# Editing an antibody Fv against a NifU family protein

The target is a bacterial NifU family protein.

Target sequence: MDTIEKIKTIINLIKPYIIADGGDLQFVDYLDGIVYIRMLGTCAGCPMRRITFNNTIKANIMDQVDEVKDVVLLTD

Starting Fv, numbered sequentially along each chain: VH: QVQLQQSGPELVKPGASVKMSCKASGYTFTDYTIGWVKQRTGQGLEWIGEIIPEYGIAYYNEKFKDKATLTADKSSNTAYMQLSSLTSEDSAVYFCARSEYGRLYRYDYWGQGTTVTVSS VL: DIELTQSPASLSASVGETVTITCRASGNILISLAWYQQKQGKSPQLLVYKASKLADGVPSRFSGSGSGTQYSLKINSLQPEDFGSYYCQHSTPGLRVTFGGGTKLEIK

Folding the sequences together gives this model.
């Protein structure tokens, strides 16, 4: 299973819970060991986004996909 | 040495509430989450929820979101779980367990469990 | 939500035998799987995390394997202290934890 497929599999496991909270999650790109993700919806600008990102999205990806060096949340 | 010391057994009436504690020692409390697990006699393990003591943020199994309330006190290194509107279905042993914050949950240390008995 | 199905629900084995317990996930969970041992009347203890990594202090006769939807816990050279219940567990940190139904291991 290649790296992008692993990342997308993890995102698909998380996505239903984010959608239920009124948000969404998009895989944007994977470049040079860095995953780029966009968070959408009611959580897009809220202060809790950074805590949710660290505990849910970043933790899931980095603990499971050893070749990933970092996960970056794209902001506007 | 890491230890999670849970409060003693509870005998309670239907309709009441109970609040139990999980006191942590031997590690930096805010580096770990605390998960709570229910086990009825002769049954398997059932996840109730998780608290992040650093931020006071709790996540719940949908089944327990109207039953359990998770809190933590950083000054006393203690996590709490309150169960409300008790019924006989709530009679069980309740465990707390820690997992390193920012990782897949791996509960490497557990409390000894708190037994709750709901009697009519 | 991901469901975990363990098999067998129970088994008996003799000291010195090798046993394998399986855990099937309802969807692809990659390596997000842990195994716990619970002796009767005690708290669970972590054995394996990330499908195959042994927790500190766990004897090397225990091993975990699998990925995707199929996972196994293998116990080589079964010892008297190994009897009890075994649970697999999947997690999505910040969202959900699921336990398998358990496997009761009885020593002859």
């Amino acid at each position: 299973m290649d790296t992008i497929e692993k990342i997308k599999t993890i995102i698909n496991l998380i996505k239903p819970y984010i959608i239920a909270d009124g948000g969404d999650l998009q895989f944007v790109d994977y470049l040079d060991g860095i995953v780029y993700i966009r968070m959408l919806g009611t959580c897009a600008g809220c202060p809790m986004r950074r805590i949710t990102f660290n505990n849910t999205i970043k933790a899931n990806i980095m603990d499971q996909v050893d070749e990933v060096k970092d996960v970056v949340l794209l902001t506007d | 040495q890491v230890q999670l010391q849970q409060s003693g057994p509870e005998l309670v009436k239907p309709g009441a509430s109970v609040k139990m504690s999980c006191k942590a020692s031997g590690y930096t409390f805010t580096d770990y989450t605390i998960g709570w697990v229910k086990q009825r006699t002769g049954q398997g393990l059932e996840w109730i929820g998780e608290i992040i003591p650093e931020y006071g943020i709790a996540y719940y199994n949908e089944k327990f979101k109207d039953k359990a309330t998770l809190t933590a006190d950083k000054s006393s290194n203690t996590a709490y779980m309150q169960l409300s509107s008790l019924t006989s279905e709530d009679s069980a042993v309740y465990f707390c367990a820690r997992s390193e914050y920012g990782r897949l949950y791996r509960y490497d240390y557990w409390g000894q469990g708190t037994t709750v008995t709901v009697s009519s | 939500d991901i469901e975990l199905t363990q098999s067998p629900a129970s088994l008996s084995a003799s000291v010195g035998e090798t046993v394998t317990i399986t855990c099937r996930a309802s969807g692809n969970i990659l390596i997000s799987l842990a195994w716990y041992q619970q002796k009767q009347g005690k708290s669970p203890q972590l054995l394996v995390y990330k499908a195959s990594k042994l927790a500190d202090g766990v004897p090397s006769r225990f091993s975990g394997s699998g990925s995707g939807t199929q996972y196994s816990l293998k116990i080589n050279s079964l010892q008297p202290e190994d009897f009890g219940s075994y649970y697999c567990q999947h997690s999505t940190p910040g969202l959900r934890v699921t336990f398998g139904g358990g496997t009761k291991l009885e020593i002859k």

Nothing here was measured experimentally; the structures and binding effects are all computational predictions.

## Mutant 1

Heavy I57→M (CDR-H2), light L30→V (CDR-L1) and light T92→L (CDR-L3) together came out ahead in the prediction, becoming the template for further edits. The flexible methionine kept target M48 and traded I51 for R49 and T52. Valine held target T9 and I10 but gave up M1 and K6. Where threonine had grazed target I14 and N60, leucine packed against L13 and Y17, a plausible hydrophobic gain, though no edit was isolated.

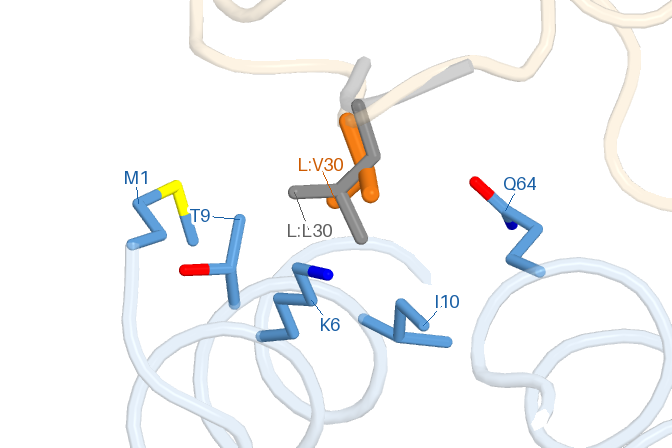
Light L30→V near target M1, K6, T9 and I10, with the old side chain gray, the new one orange and target residues blue. Here and below, any dashes link polar atoms that lie close in one sampled model; a bond that most other predictions lack is treated as absent in the text.

## Mutant 2

With light N28→D (CDR-L1) and light L92→Y, the Fv was predicted to bind far worse, so the template stayed. Aspartate lost the asparagine's contact with target T9, and tyrosine lay against target I14 and N60 instead of L13 and Y17. The pose shifted, rearranging the CDR-H2 contacts, perhaps to accommodate the larger ring.

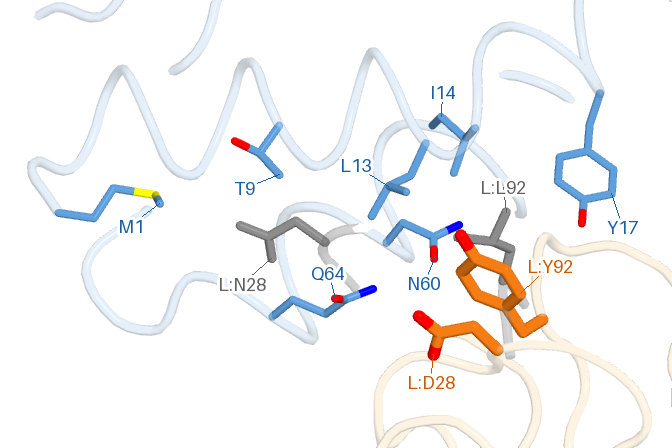
Light L92→Y and N28→D with target T9, L13, I14, Y17 and N60.

## Mutant 3

Light V30→A and light R96→Q (CDR-L3) fell far behind the template in the prediction. Alanine, apparently too short for target T9 and I10, only brushed Q64. Glutamine hydrogen-bonded to target Y17, where arginine had packed. Across the interface, heavy Y55 also left target M48 and T52.

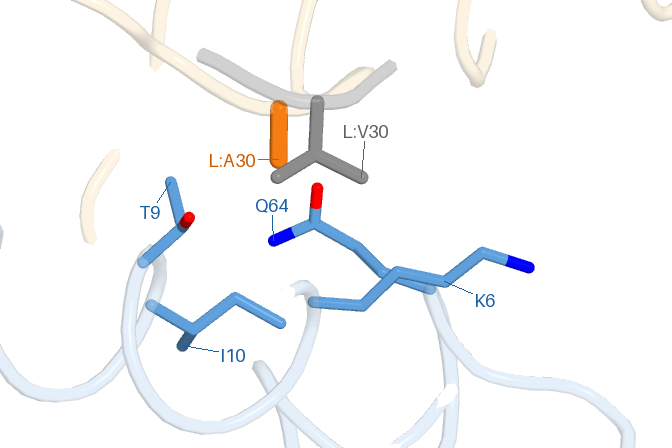
Light V30→A among target K6, T9, I10 and Q64.

## Mutant 4

Pairing light V30→A with light G94→Y (CDR-L3) made binding much less likely, by the model, and neither was kept. Glycine had hardly touched target T56; tyrosine reached Y17, I18, D21, T52 and T56 and hydrogen-bonded to D21. But the pose moved, and alanine again lost target T9 and I10. That recurring loss casts suspicion on the alanine without clearing the tyrosine.

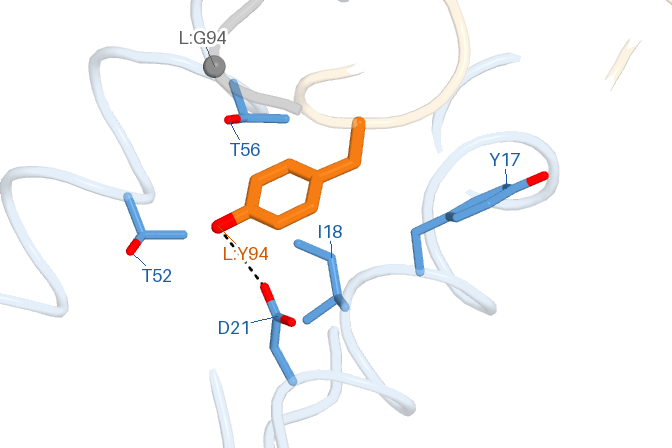
Light G94→Y with target Y17, I18, D21, T52 and T56, the old binder laid onto the new pose.

## Mutant 5

The mutant carrying heavy Y32→H (CDR-H1) and heavy R103→K (CDR-H3) was predicted to bind more tightly and became the template. Neither residue at heavy 32 made steady contact with the target. Lysine lay against target D63 as arginine had, keeping a positive charge beside the acid. The contacts did not explain the gain.

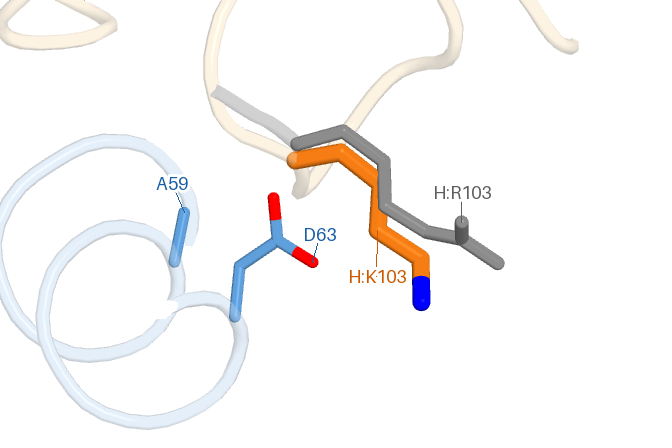
Heavy R103→K beside target A59 and D63.

## Mutant 6

Light L92→P and P93→A, neighbors in CDR-L3, were predicted to weaken binding and were dropped. Proline at 92 kept target Y17 but lost L13. Alanine at 93 touched target I14, without the earlier backbone hydrogen bond to T56. Moving the rigid proline probably reshaped the loop, since light L95 also traded target I14 and T56 for F53.

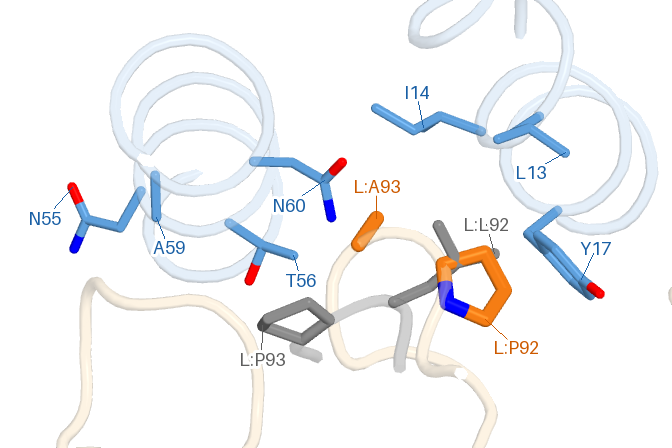
Light P93→A and L92→P with target L13, I14, Y17 and T56.

## Mutant 7

Predicted binding was far worse with heavy K103→Y and light R96→V, leaving the template in place. The new residues still packed against target D63 and Y17, respectively, although light I31 lost its backbone hydrogen bond to target Q64. Both edits removed a positive charge, which may have mattered most beside the acidic D63.

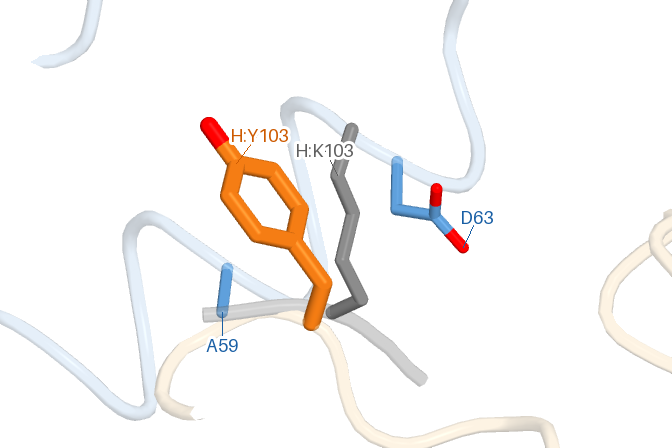
Heavy K103→Y beside target A59 and D63.

## Mutant 8

Light I31→G (CDR-L1) with light G94→S came out far behind in the prediction and was set aside. Isoleucine had packed on target Q64 and hydrogen-bonded to it through the backbone; glycine scarcely reached it, perhaps having loosened the loop. Serine picked up target Y17, but light N28 left target T9 and heavy L104 lost its backbone bond to target D63.

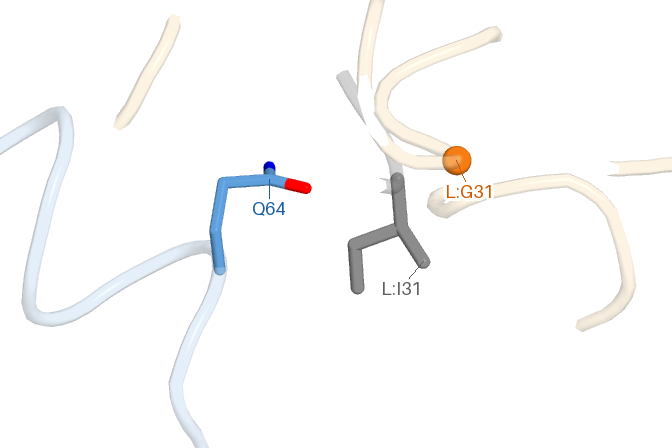
Light I31→G next to target Q64.

## Mutant 9

A combination of heavy Y59→N (CDR-H2), light P93→I and light L95→E (CDR-L3) was predicted to bind more weakly than the template. Asparagine lost the tyrosine's hydrogen bond to target T52. Isoleucine packed on target T56, A59 and N60, its backbone bond going to N60 rather than T56. Glutamate kept only Y17 of leucine's target partners I14, Y17 and T56, and a charge probably suited that largely nonpolar patch poorly.

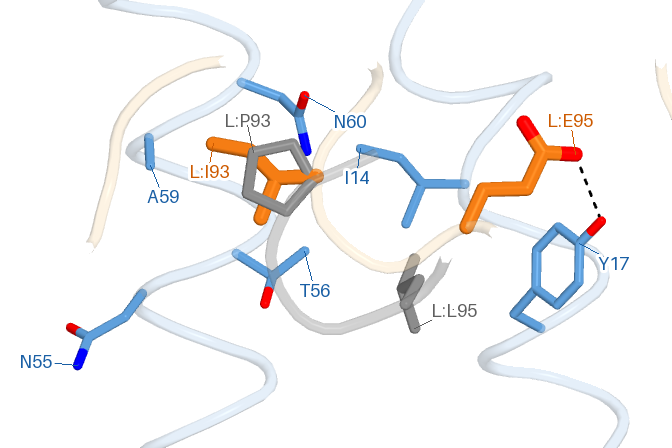
Light P93→I and L95→E with target I14, Y17, T56, A59 and N60.

## Mutant 10

Heavy R106→Y (CDR-H3) and light S91→E (CDR-L3) left the Fv much less likely to bind, by the model, and were discarded. Arginine's salt bridge to target D63 disappeared, with no steady contact from tyrosine, and light K50 lost its own bridge to D63. Glutamate, like serine, only skimmed target N60. Removing a positive charge while adding a negative one plausibly disfavored the approach to D63.

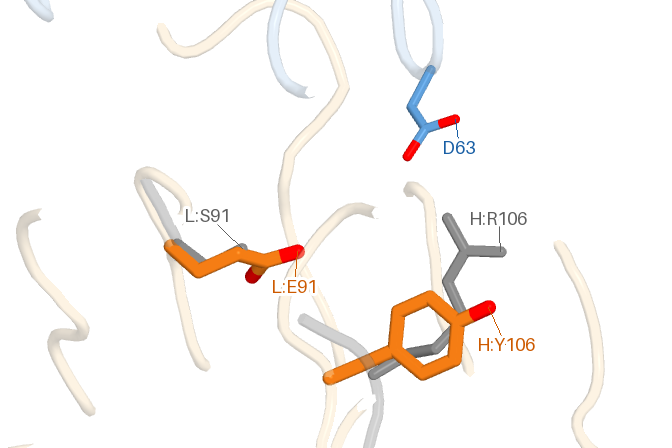
Heavy R106→Y and light S91→E with target D63.

## Mutant 11

Light P93→G with light G94→F was predicted to bind better, and this became the template. Position 93 gave up its backbone bond to target T56, while phenylalanine packed against target T52, F53 and T56, a surface glycine had barely reached. Heavy I52 gained packing on target T52, and heavy Y59 on T52 and F53. The neighboring glycine may have freed the loop to seat the ring, but the edits were not separated.

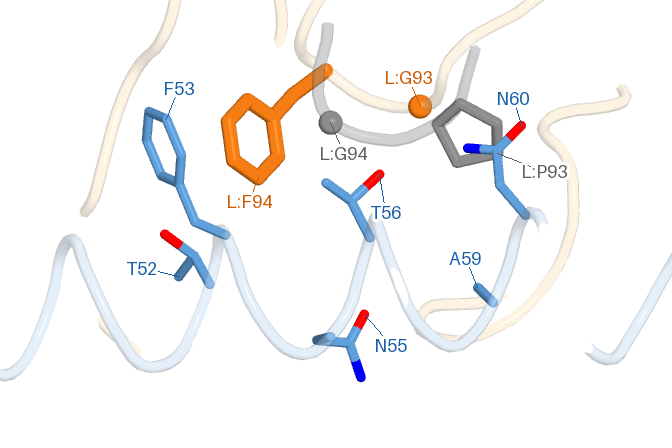
Light G94→F and P93→G with target T52, F53, T56 and N60.

## Mutant 12

Heavy Y59→T and heavy G102→E (CDR-H3) came out behind in the prediction, and the template was retained. Tyrosine had packed on target R49, T52 and F53 and hydrogen-bonded to T52; threonine, presumably too short, kept none of this. Glutamate offered little in return, merely grazing target A59.

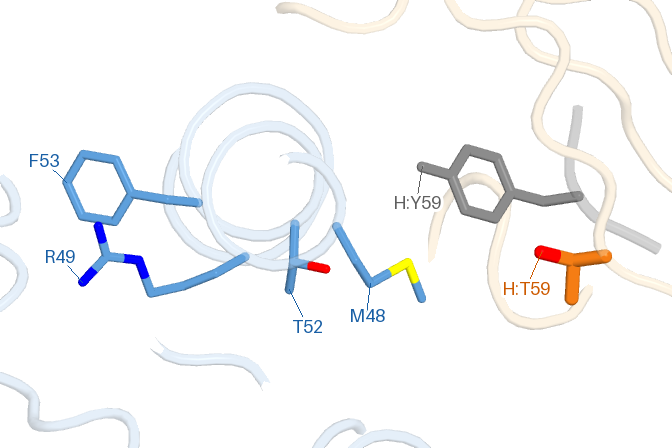
Heavy Y59→T facing target R49, T52 and F53.

## Mutant 13

The Fv was predicted to bind far more weakly with heavy Y55→M (CDR-H2) and light I31→H and S32→L (CDR-L1), so none carried forward. Methionine kept target M48 but lost the ring's contacts with I51 and T52. Both light positions lost their backbone bonds to target Q64, although leucine packed against it. Heavy R106 also lost its bridge to target D63, so the damage may have come from either end of the site.

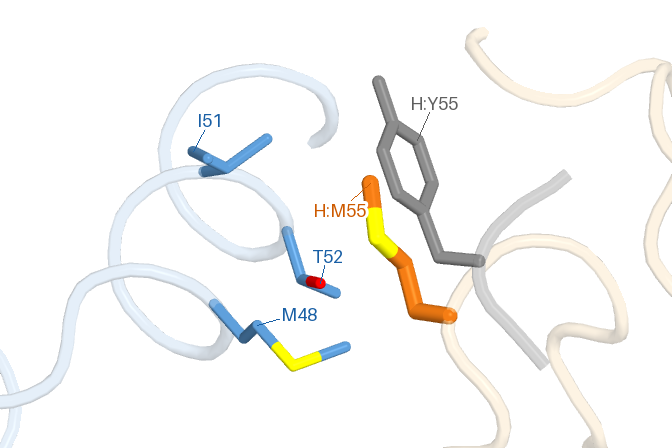
Heavy Y55→M with target M48, I51 and T52.

## Mutant 14

Against the same template, heavy Y59→K plus heavy R106→F was predicted to bind worse. Lysine formed a salt bridge with target D21 but abandoned R49, T52 and F53. Phenylalanine made no steady contact where arginine had paired with target D63. The new ion pair apparently could not repay these losses.

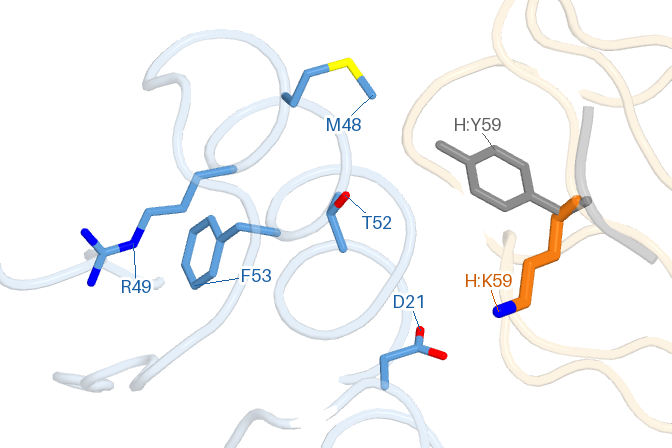
Heavy Y59→K with target D21, R49, T52 and F53.

## Mutant 15

Heavy Y101→H (CDR-H3) and light F94→L lowered the modelled likelihood of binding and were not adopted. Histidine hydrogen-bonded to target N55, where tyrosine had packed. Leucine touched N55 instead of target T52, F53 and T56, and heavy I52 and Y55 also lost target T52. The flat phenyl ring may have helped organize that patch.

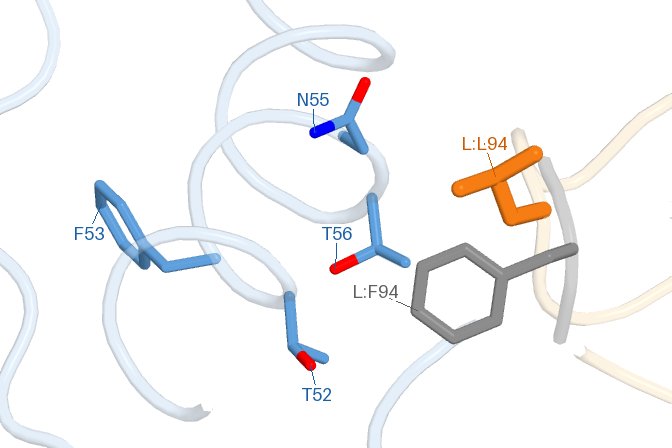
Light F94→L with target T52, F53, N55 and T56.

## What the predictions favor

Mutant 11 was best overall, far ahead of the start in the prediction and with a confidently modelled interface. It carried heavy Y32→H, I57→M and R103→K, and light L30→V, T92→L, P93→G and G94→F.

Final Fv: VH: QVQLQQSGPELVKPGASVKMSCKASGYTFTDHTIGWVKQRTGQGLEWIGEIIPEYGMAYYNEKFKDKATLTADKSSNTAYMQLSSLTSEDSAVYFCARSEYGKLYRYDYWGQGTTVTVSS VL: DIELTQSPASLSASVGETVTITCRASGNIVISLAWYQQKQGKSPQLLVYKASKLADGVPSRFSGSGSGTQYSLKINSLQPEDFGSYYCQHSLGFLRVTFGGGTKLEIK

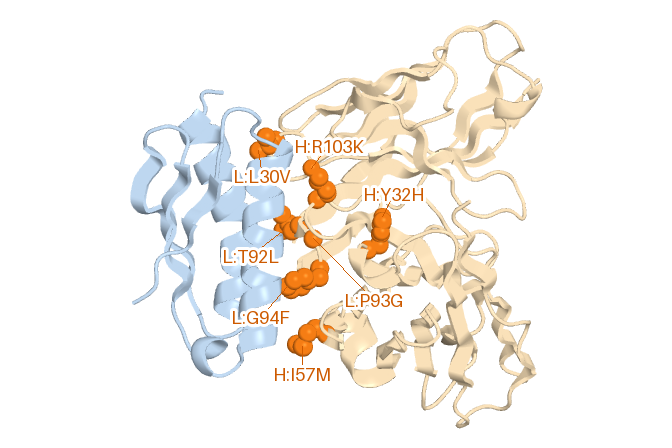
The final complex, with the target pale blue, the binder pale orange and side chains that differ from the start as orange spheres.

Since edits always came in groups, single-position preferences remain inferences. The predictions favor aromatic and hydrophobic cover over target M48 through T56, supplied by heavy Y55, M57 and Y59 and light F94, the last alongside light G93. Along target T9 through Y17, they favor aliphatic side chains at light V30, L92 and L95. Target D63 appears to want positive neighbors, namely heavy K103 and R106 and light K50, while target Q64 takes backbone hydrogen bonds from light I31 and S32.

The predictions argue against shrinking light 30 to alanine, replacing heavy Y59 or light I31, putting aromatics at heavy 103 or 106, and introducing acidic residues at the positions tried. New contacts generally did not help when established ones were lost.